Nanobody design against a plasmid stabilization system protein

The target is a plasmid stabilization system protein from Cyanophyceae, possibly one domain of it: MAKNIVFTPEAEDDSDQGYFWYESKKIGLGREFLTAVDACLQRISRNPRIYQTIYKDYRRAVVRRFPYSILYEETTTEVIVYAVFNSRQDPDKWRDRLQ

The starting nanobody, numbered sequentially along its chain, is: QVQLVESGGGLVRTGGSLRLSCAASGSDLGLGYIKWYRQAPGLQREWIATIYLAGLVSYASSVEGRFTGSRENEETVYLYLNNLEPEDTAVYYCEVIGVDDGETYWGQGTQVTVSS

The predicted pose of the binder on its target:
Amino acid sequence: MAKNIVFTPEAEDDSDQGYFWYESKKIGLGREFLTAVDACLQRISRNPRIYQTIYKDYRRAVVRRFPYSILYEETTTEVIVYAVFNSRQDPDKWRDRLQ
Amino acid sequence: QVQLVESGGGLVRTGGSLRLSCAASGSDLGLGYIKWYRQAPGLQREWIATIYLAGLVSYASSVEGRFTGSRENEETVYLYLNNLEPEDTAVYYCEVIGVDDGETYWGQGTQVTVSS
Repeated sequence: MAKNIVFTPEAEDDSDQGYFWYESKKIGLGREFLTAVDACLQRISRNPRIYQTIYKDYRRAVVRRFPYSILYEETTTEVIVYAVFNSRQDPDKWRDRLQ
Repeated sequence: QVQLVESGGGLVRTGGSLRLSCAASGSDLGLGYIKWYRQAPGLQREWIATIYLAGLVSYASSVEGRFTGSRENEETVYLYLNNLEPEDTAVYYCEVIGVDDGETYWGQGTQVTVSS
């Protein structure tokens, strides 16, 4: 049974910014970006432990085709997404969001 | 500008099911996120689900496992309400936030009433 995915407001904003940035480069590319993020989240939802922890209980998933990662944590009832960040240009963006 | 129309509400018995629809129109639909909220009499509006552009759905814990969201296309989403209880009685709203203007758009809502 797939586990429910919930975004923090900051992570939701990350996805929106990524959409806008790619769409501004090429019509339709923002949708491709969100589709790749969604596919990554569906893999996490089916198996939240598929990616190893990087700090405490936080895990980092790699988004295919784009230089993006998803920072998340599994709780008893859900998966919380804390960041959707460009891992090449801003690899430490997520650090200010954890505690 | 974005306009939203909710539909599909009604009166059902405990244990019953309904399908709500949200039809969105306007130039800002490229955002893709459509959120469902509900408001029972005397309570604050409660987020219950977000339906993302590519089909992912996030649920509030109060409805997870009983409600199912789905997307038909960029303009239309559904919320399937199953195993309804009297506590689910509320006006149900969908919401979109416009990326270009940052404003919240929502409709008039659709009433769901669950009788014992």

All structures and outcomes here are computed predictions, and real binding may differ.

1. G30A/Y59D changes two binder loops. Gly30 in CDR1 hydrogen-bonds through its backbone to target Tyr19, while Tyr59 in CDR2 lies against target Asn4 and makes a backbone hydrogen bond to it. In this model, the pair appears to leave the binder much worse at binding, so the starting design remains the template. The mutant cannot be placed reliably on the target, and either swap could be responsible.

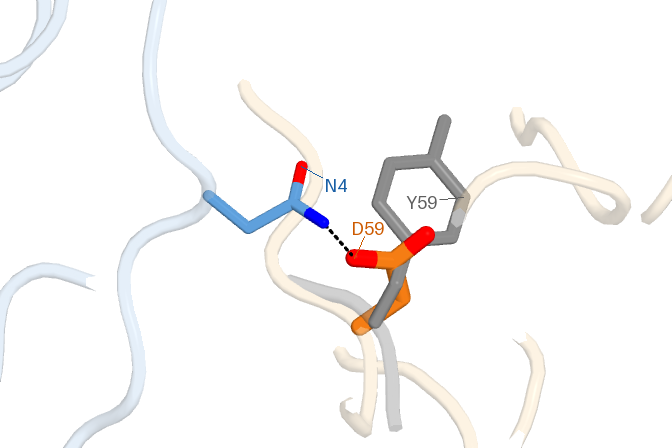
Y59D near target Asn4, with the old side chain gray, the new one orange and target residues blue. The close-ups each come from a single predicted structure, whose polar contacts are dashed; the text follows the consensus of the predictions, so the two can differ.

2. Y52W/A54L enlarges two CDR2 side chains. Tyr52 rests on Phe7 of a target strand, and Ala54 on Thr35 and Asp38 of a target helix. Predicted binding is far stronger, and this mutant becomes the template. Trp52 keeps Phe7 and also reaches target Val37, Asp38 and Leu41. Leu54 retains the alanine's partners while its backbone hydrogen-bonds to target Asp38 and Gln42. The indole plausibly covers more of the hydrophobic surface between strand and helix, but the two swaps share the credit.

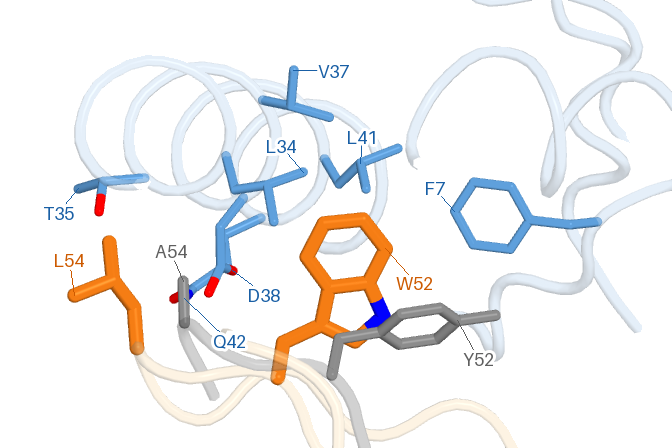
Y52W and A54L with target Phe7, Thr35, Val37, Asp38, Leu41 and Gln42.

3. L54I/S58P alters the binder's Leu54, which sits on the target helix around Asp38, and Ser58, which hydrogen-bonds to the backbone of target Ile5. Modelled binding is greatly diminished, and the template stays. Ile54 loses the backbone bond to target Gln42, and Pro58 touches target Ile5 and Phe7 without the serine's bond. Either loss could matter, as could the restrictions both new residues place on the backbone.

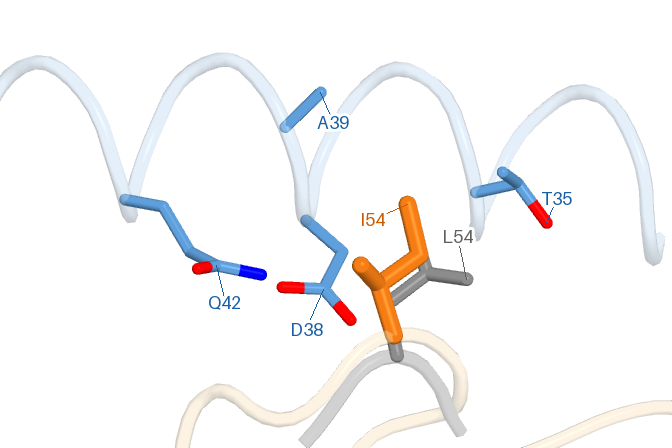
L54I with target Thr35, Asp38, Ala39 and Gln42.

4. L31M replaces a CDR1 leucine that leans on target Tyr19. This variant is predicted to bind about as well as the template and is not carried forward. Met31 reaches target Asp16 and Phe20 as well as Tyr19. The wider contact brings no evident benefit, perhaps because a flexible methionine pays a price for being held still.

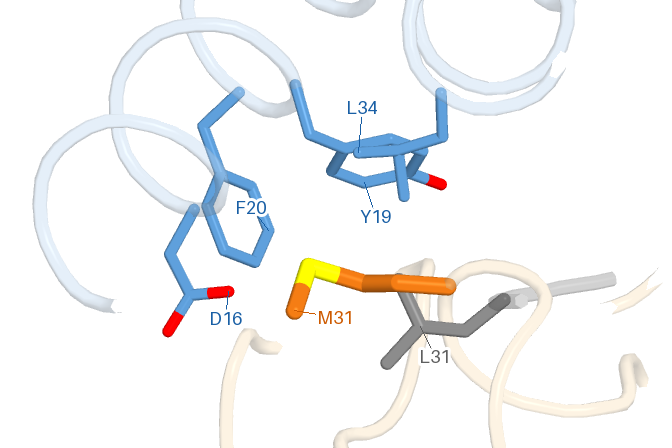
L31M with target Asp16, Tyr19, Phe20 and Leu34.

5. S58F puts an aromatic ring in place of the binder serine that bonds to the backbone of target Ile5. The mutant is expected to bind far less avidly than the template and is dropped. Phe58 lies against target Ile5, Phe7 and Leu41, but the hydrogen bond is gone. As with proline, hydrophobic contact does not compensate, suggesting that a small polar residue suits this strand edge.

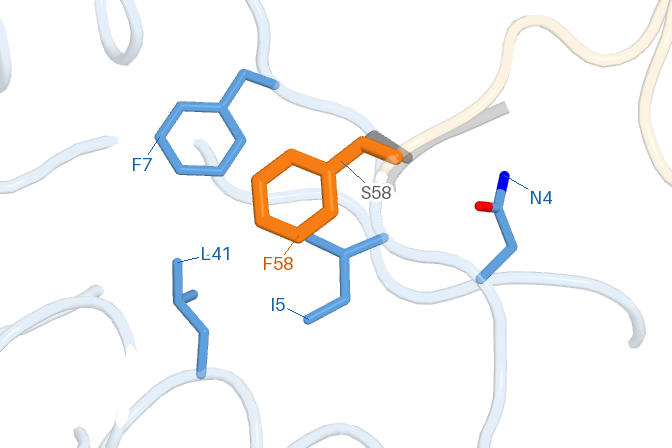
S58F with target Asn4, Ile5, Phe7 and Leu41.

6. L54Y replaces the binder leucine that covers target Thr35 and Asp38 and bonds through its backbone to Asp38 and Gln42. In silico, the swap sharply lowers affinity, and Leu54 stays. No dependable complex emerges. A rigid ring may be too bulky to let this loop settle against the helix.

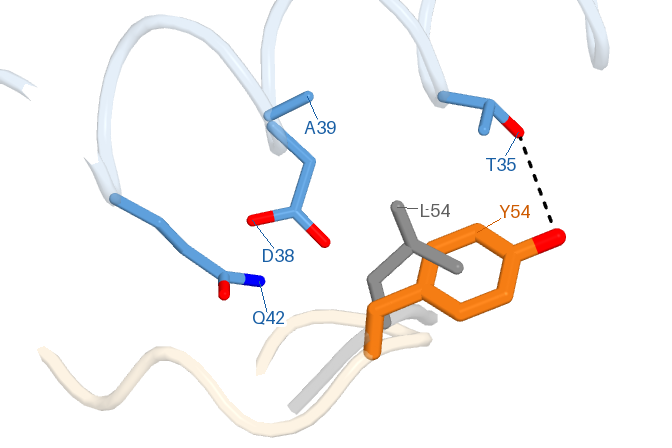
L54Y with target Thr35, Asp38, Ala39 and Gln42.

7. L53P changes a CDR2 leucine that, in the template, contacts target Arg31. In this model the binder plainly improves, and the mutant becomes the template. Pro53 sits on target Leu34 and Thr35. Nearby, binder Trp52 picks up Leu34 and the Gly55 backbone bonds to target Asp38, although binder Leu31 leaves target Tyr19. Proline probably holds the loop in a shape that fits the helix.

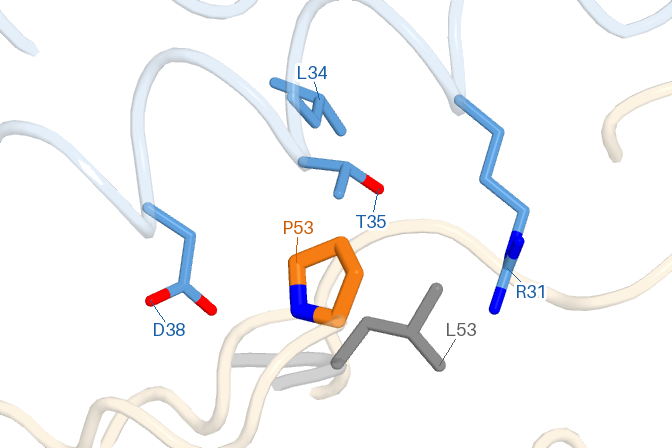
L53P with target Arg31, Leu34, Thr35 and Asp38.

8. G55L/L56Y changes neighbors in CDR2. Gly55 makes a backbone hydrogen bond to target Asp38, and Leu56 rests on target Leu41 and Gln42. Computed binding is far weaker than the template's, so neither swap is kept. Leu55 only grazes Asp38, and Tyr56 moves to target Ile5, touching it and bonding to its backbone. The binder shifts, its Lys35 gaining target Asp16 and its Trp47 gaining Phe7 and Glu12, while Tyr59 loses target Asn4. A weakened hold on the helix is a likely cause, though the swaps cannot be separated.

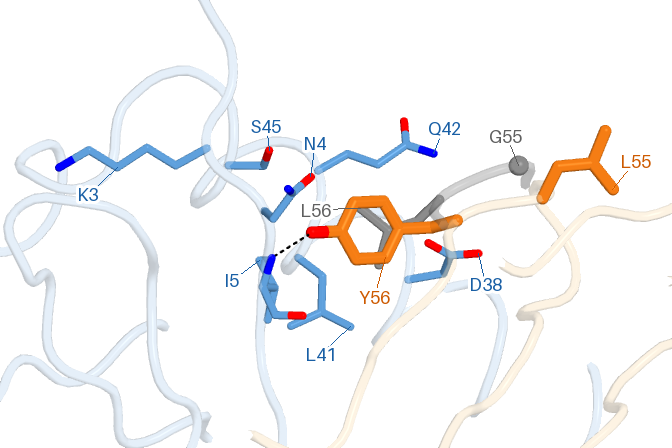
G55L and L56Y with target Asn4, Ile5, Asp38, Leu41 and Gln42.

9. Y33H/L54I involves CDR1 and CDR2. Binder Tyr33 hydrogen-bonds to both the side chain and backbone of target Asp16 and touches Leu34, while binder Leu54 lies on target Thr35, Asp38 and Ala39. Predicted binding is greatly diminished, and the template is unchanged. His33 keeps a bond to Asp16, but both it and binder Trp52 lose target Leu34. Ile54 again lacks the bond to target Gln42, which casts suspicion on isoleucine without isolating it.

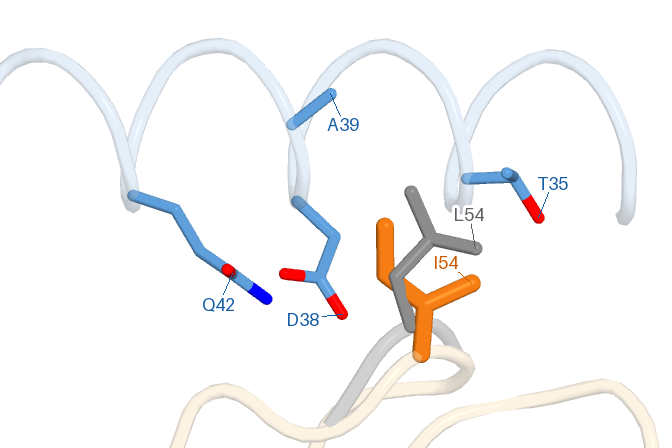
L54I with target Thr35, Asp38, Ala39 and Gln42.

10. W52L shrinks the binder tryptophan that spans target Phe7, Leu34, Val37, Asp38 and Leu41. The variant is modelled as a much weaker binder and is set aside. Leu52 touches only Asp38. Hydrophobic character alone seems insufficient, since leucine lacks the reach to join strand and helix.

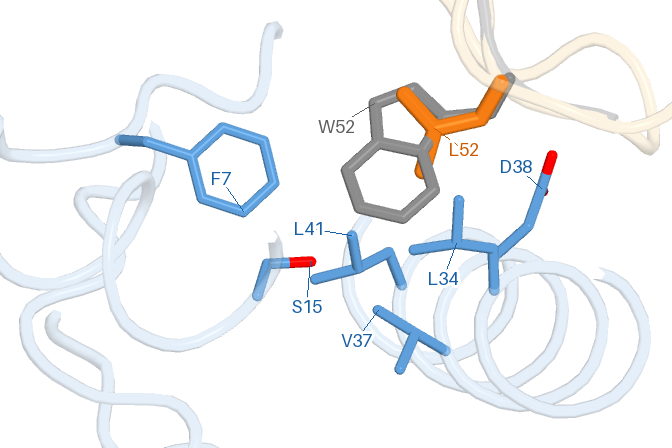
W52L with target Phe7, Ser15, Leu34, Val37, Asp38 and Leu41.

11. K35Y replaces the binder lysine that forms a salt bridge with target Glu12. The mutant is expected to bind far less avidly, so Lys35 stays. No trustworthy binding mode is found. With target Glu12 and Asp16 close together on one helix, losing the positive charge is a likely cause, and the ring may also fit poorly.

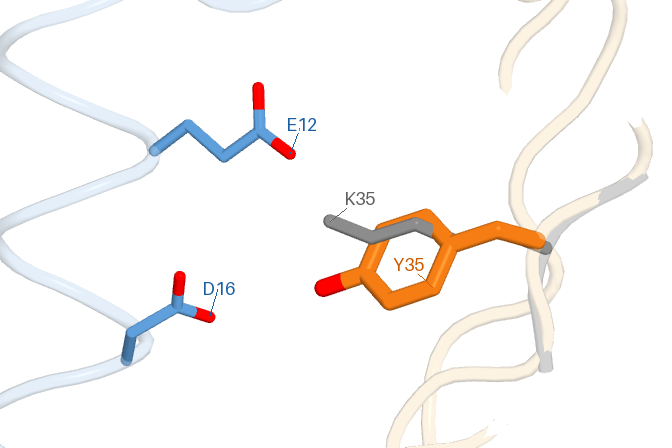
K35Y, laid onto the template's pose, with target Glu12 and Asp16.

12. L31E/L54P changes binder Leu31, whose backbone now hydrogen-bonds to target Arg31, and Leu54, whose backbone bonds to target Asp38 and Gln42. In silico, affinity falls steeply, and the pair is discarded. The complex is too uncertain to show contacts. Proline has no amide hydrogen to donate, which could disrupt the bonding at position 54, but the glutamate may also contribute.

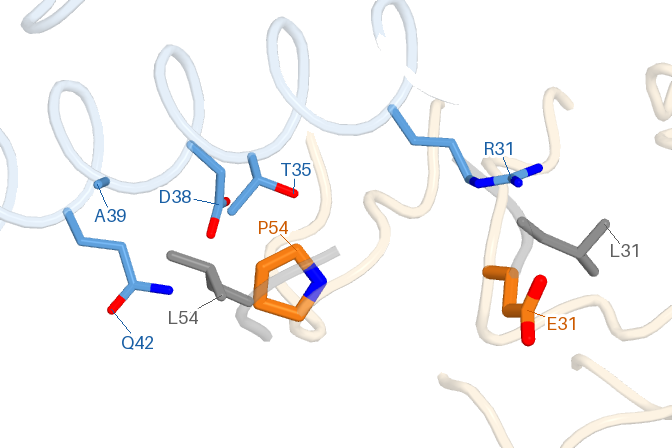
L31E and L54P with target Arg31, Thr35, Asp38, Ala39 and Gln42.

13. V57N changes a CDR2 valine that only brushes target Asn4. In this model, the swap appears to leave binding much worse, and the template stands. Asn57 is just as peripheral, and farther away binder Glu74 loses its salt bridge to target Arg31. The local contacts do not explain so large an effect, although valine may help shape the binder's own strand.

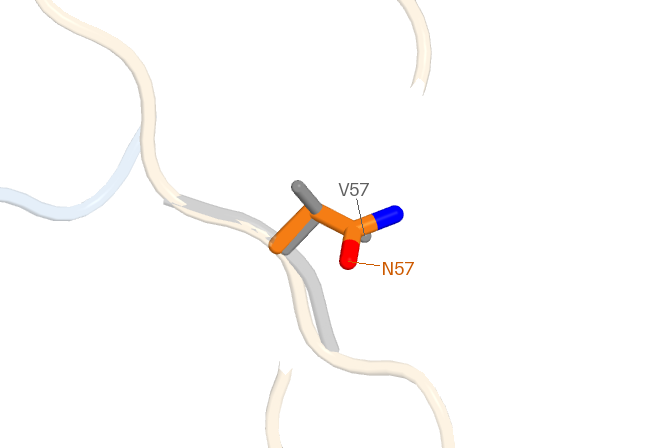
V57N, with no target residue close enough to be drawn.

14. W52I places a branched aliphatic residue where the binder's indole stretches from target Phe7 to the helix around Val37. Predicted binding is far weaker than the template's, and Trp52 is retained. The mutant has no convincing docked position. Taken with the leucine result, this argues that the site needs a broad aromatic surface.

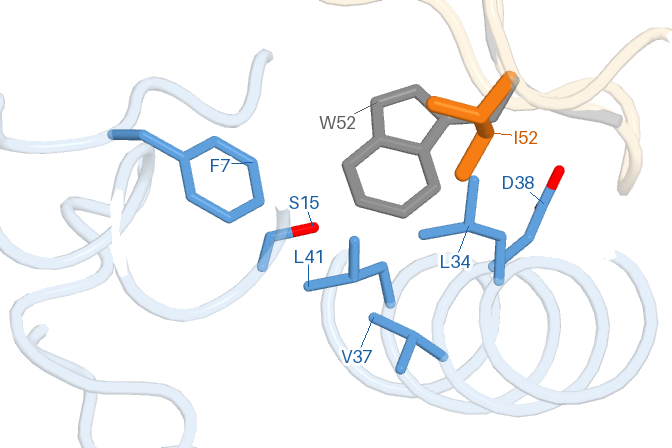
W52I, laid onto the template's pose, with target Phe7, Leu34, Val37, Asp38 and Leu41.

15. Y33L replaces the binder tyrosine that hydrogen-bonds to target Asp16 and touches Leu34. Modelled binding is plainly enhanced, and this becomes the template. Leu33 gives up the hydrogen bonds but keeps Leu34, which histidine lost. The binder shifts so that its Lys35 forms a salt bridge to target Asp16, and its framework Trp47 meets target Phe7 and bonds to Glu12. Binder Tyr59 leaves target Asn4 and pairs with the backbone of Ile5 and Phe7. The smaller residue probably permits a better seating. Similar Lys35 and Trp47 contacts arose with G55L/L56Y, so they seem to help only while CDR2 keeps its hold on the helix.

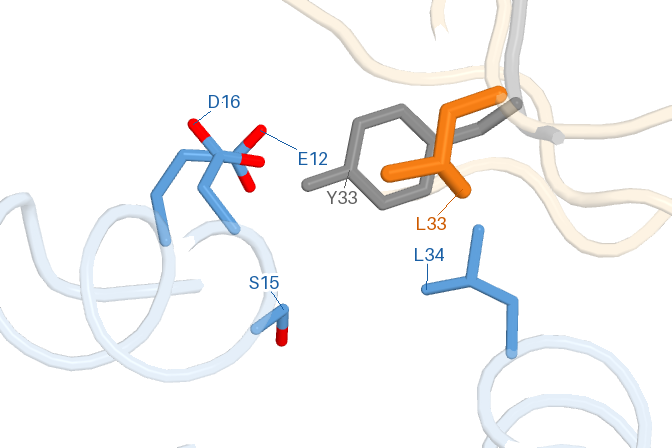
Y33L with target Glu12, Ser15, Asp16 and Leu34.

16. P53T/Y59M changes binder Pro53, which rests on target Leu34 and Asp38, and Tyr59, whose backbone pairs with target Ile5 and Phe7. The variant is predicted to be a plainly weaker binder and is not kept. Thr53 trades the proline's packing for hydrogen bonds to target Thr35 and Asp38, while Met59 preserves the strand pairing. Lost rigidity and Leu34 contact could explain the decline, but the methionine cannot be excluded.

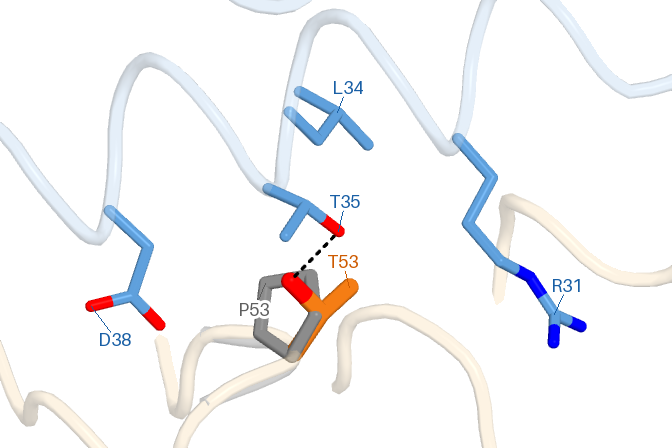
P53T with target Arg31, Leu34, Thr35 and Asp38.

The best design carries Y33L/Y52W/L53P/A54L and is predicted to bind far better than the start, with a confidently modelled interface: QVQLVESGGGLVRTGGSLRLSCAASGSDLGLGLIKWYRQAPGLQREWIATIWPLGLVSYASSVEGRFTGSRENEETVYLYLNNLEPEDTAVYYCEVIGVDDGETYWGQGTQVTVSS

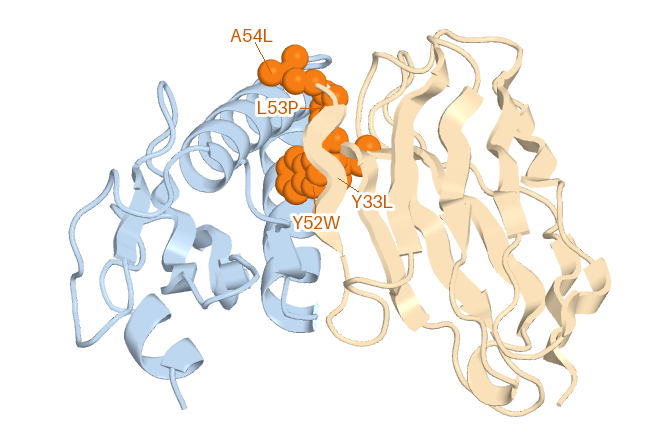
The final complex, with the target pale blue, the binder pale orange and side chains that differ from the start as orange spheres.

The predictions favor a binder whose CDR2 bridges the target's strand at Ile5 and Phe7 and its helix from Leu34 to Gln42. Tryptophan at binder position 52 covers the hydrophobic surface between them. Proline at 53, leucine at 54, glycine at 55 and leucine at 56 fit the helix, with the backbone of 54 and 55 bonding to target Asp38. Along the strand, the models favor keeping binder Val57 and a small Ser58, with the backbone at 59 pairing with the target's. The target's acidic Glu12 and Asp16 suit a lysine at binder position 35, beside a compact hydrophobic residue at 33.

The models disfavor aliphatic replacements at binder position 52, tyrosine at 35 or 54, asparagine at 57 and phenylalanine at 58. Isoleucine or proline at 54 and added bulk at 55 and 56 also look unpromising, though they appear only in combined swaps. Extra contacts alone do not reliably improve predicted binding, and the favored changes preserve the fit of CDR2 against both strand and helix.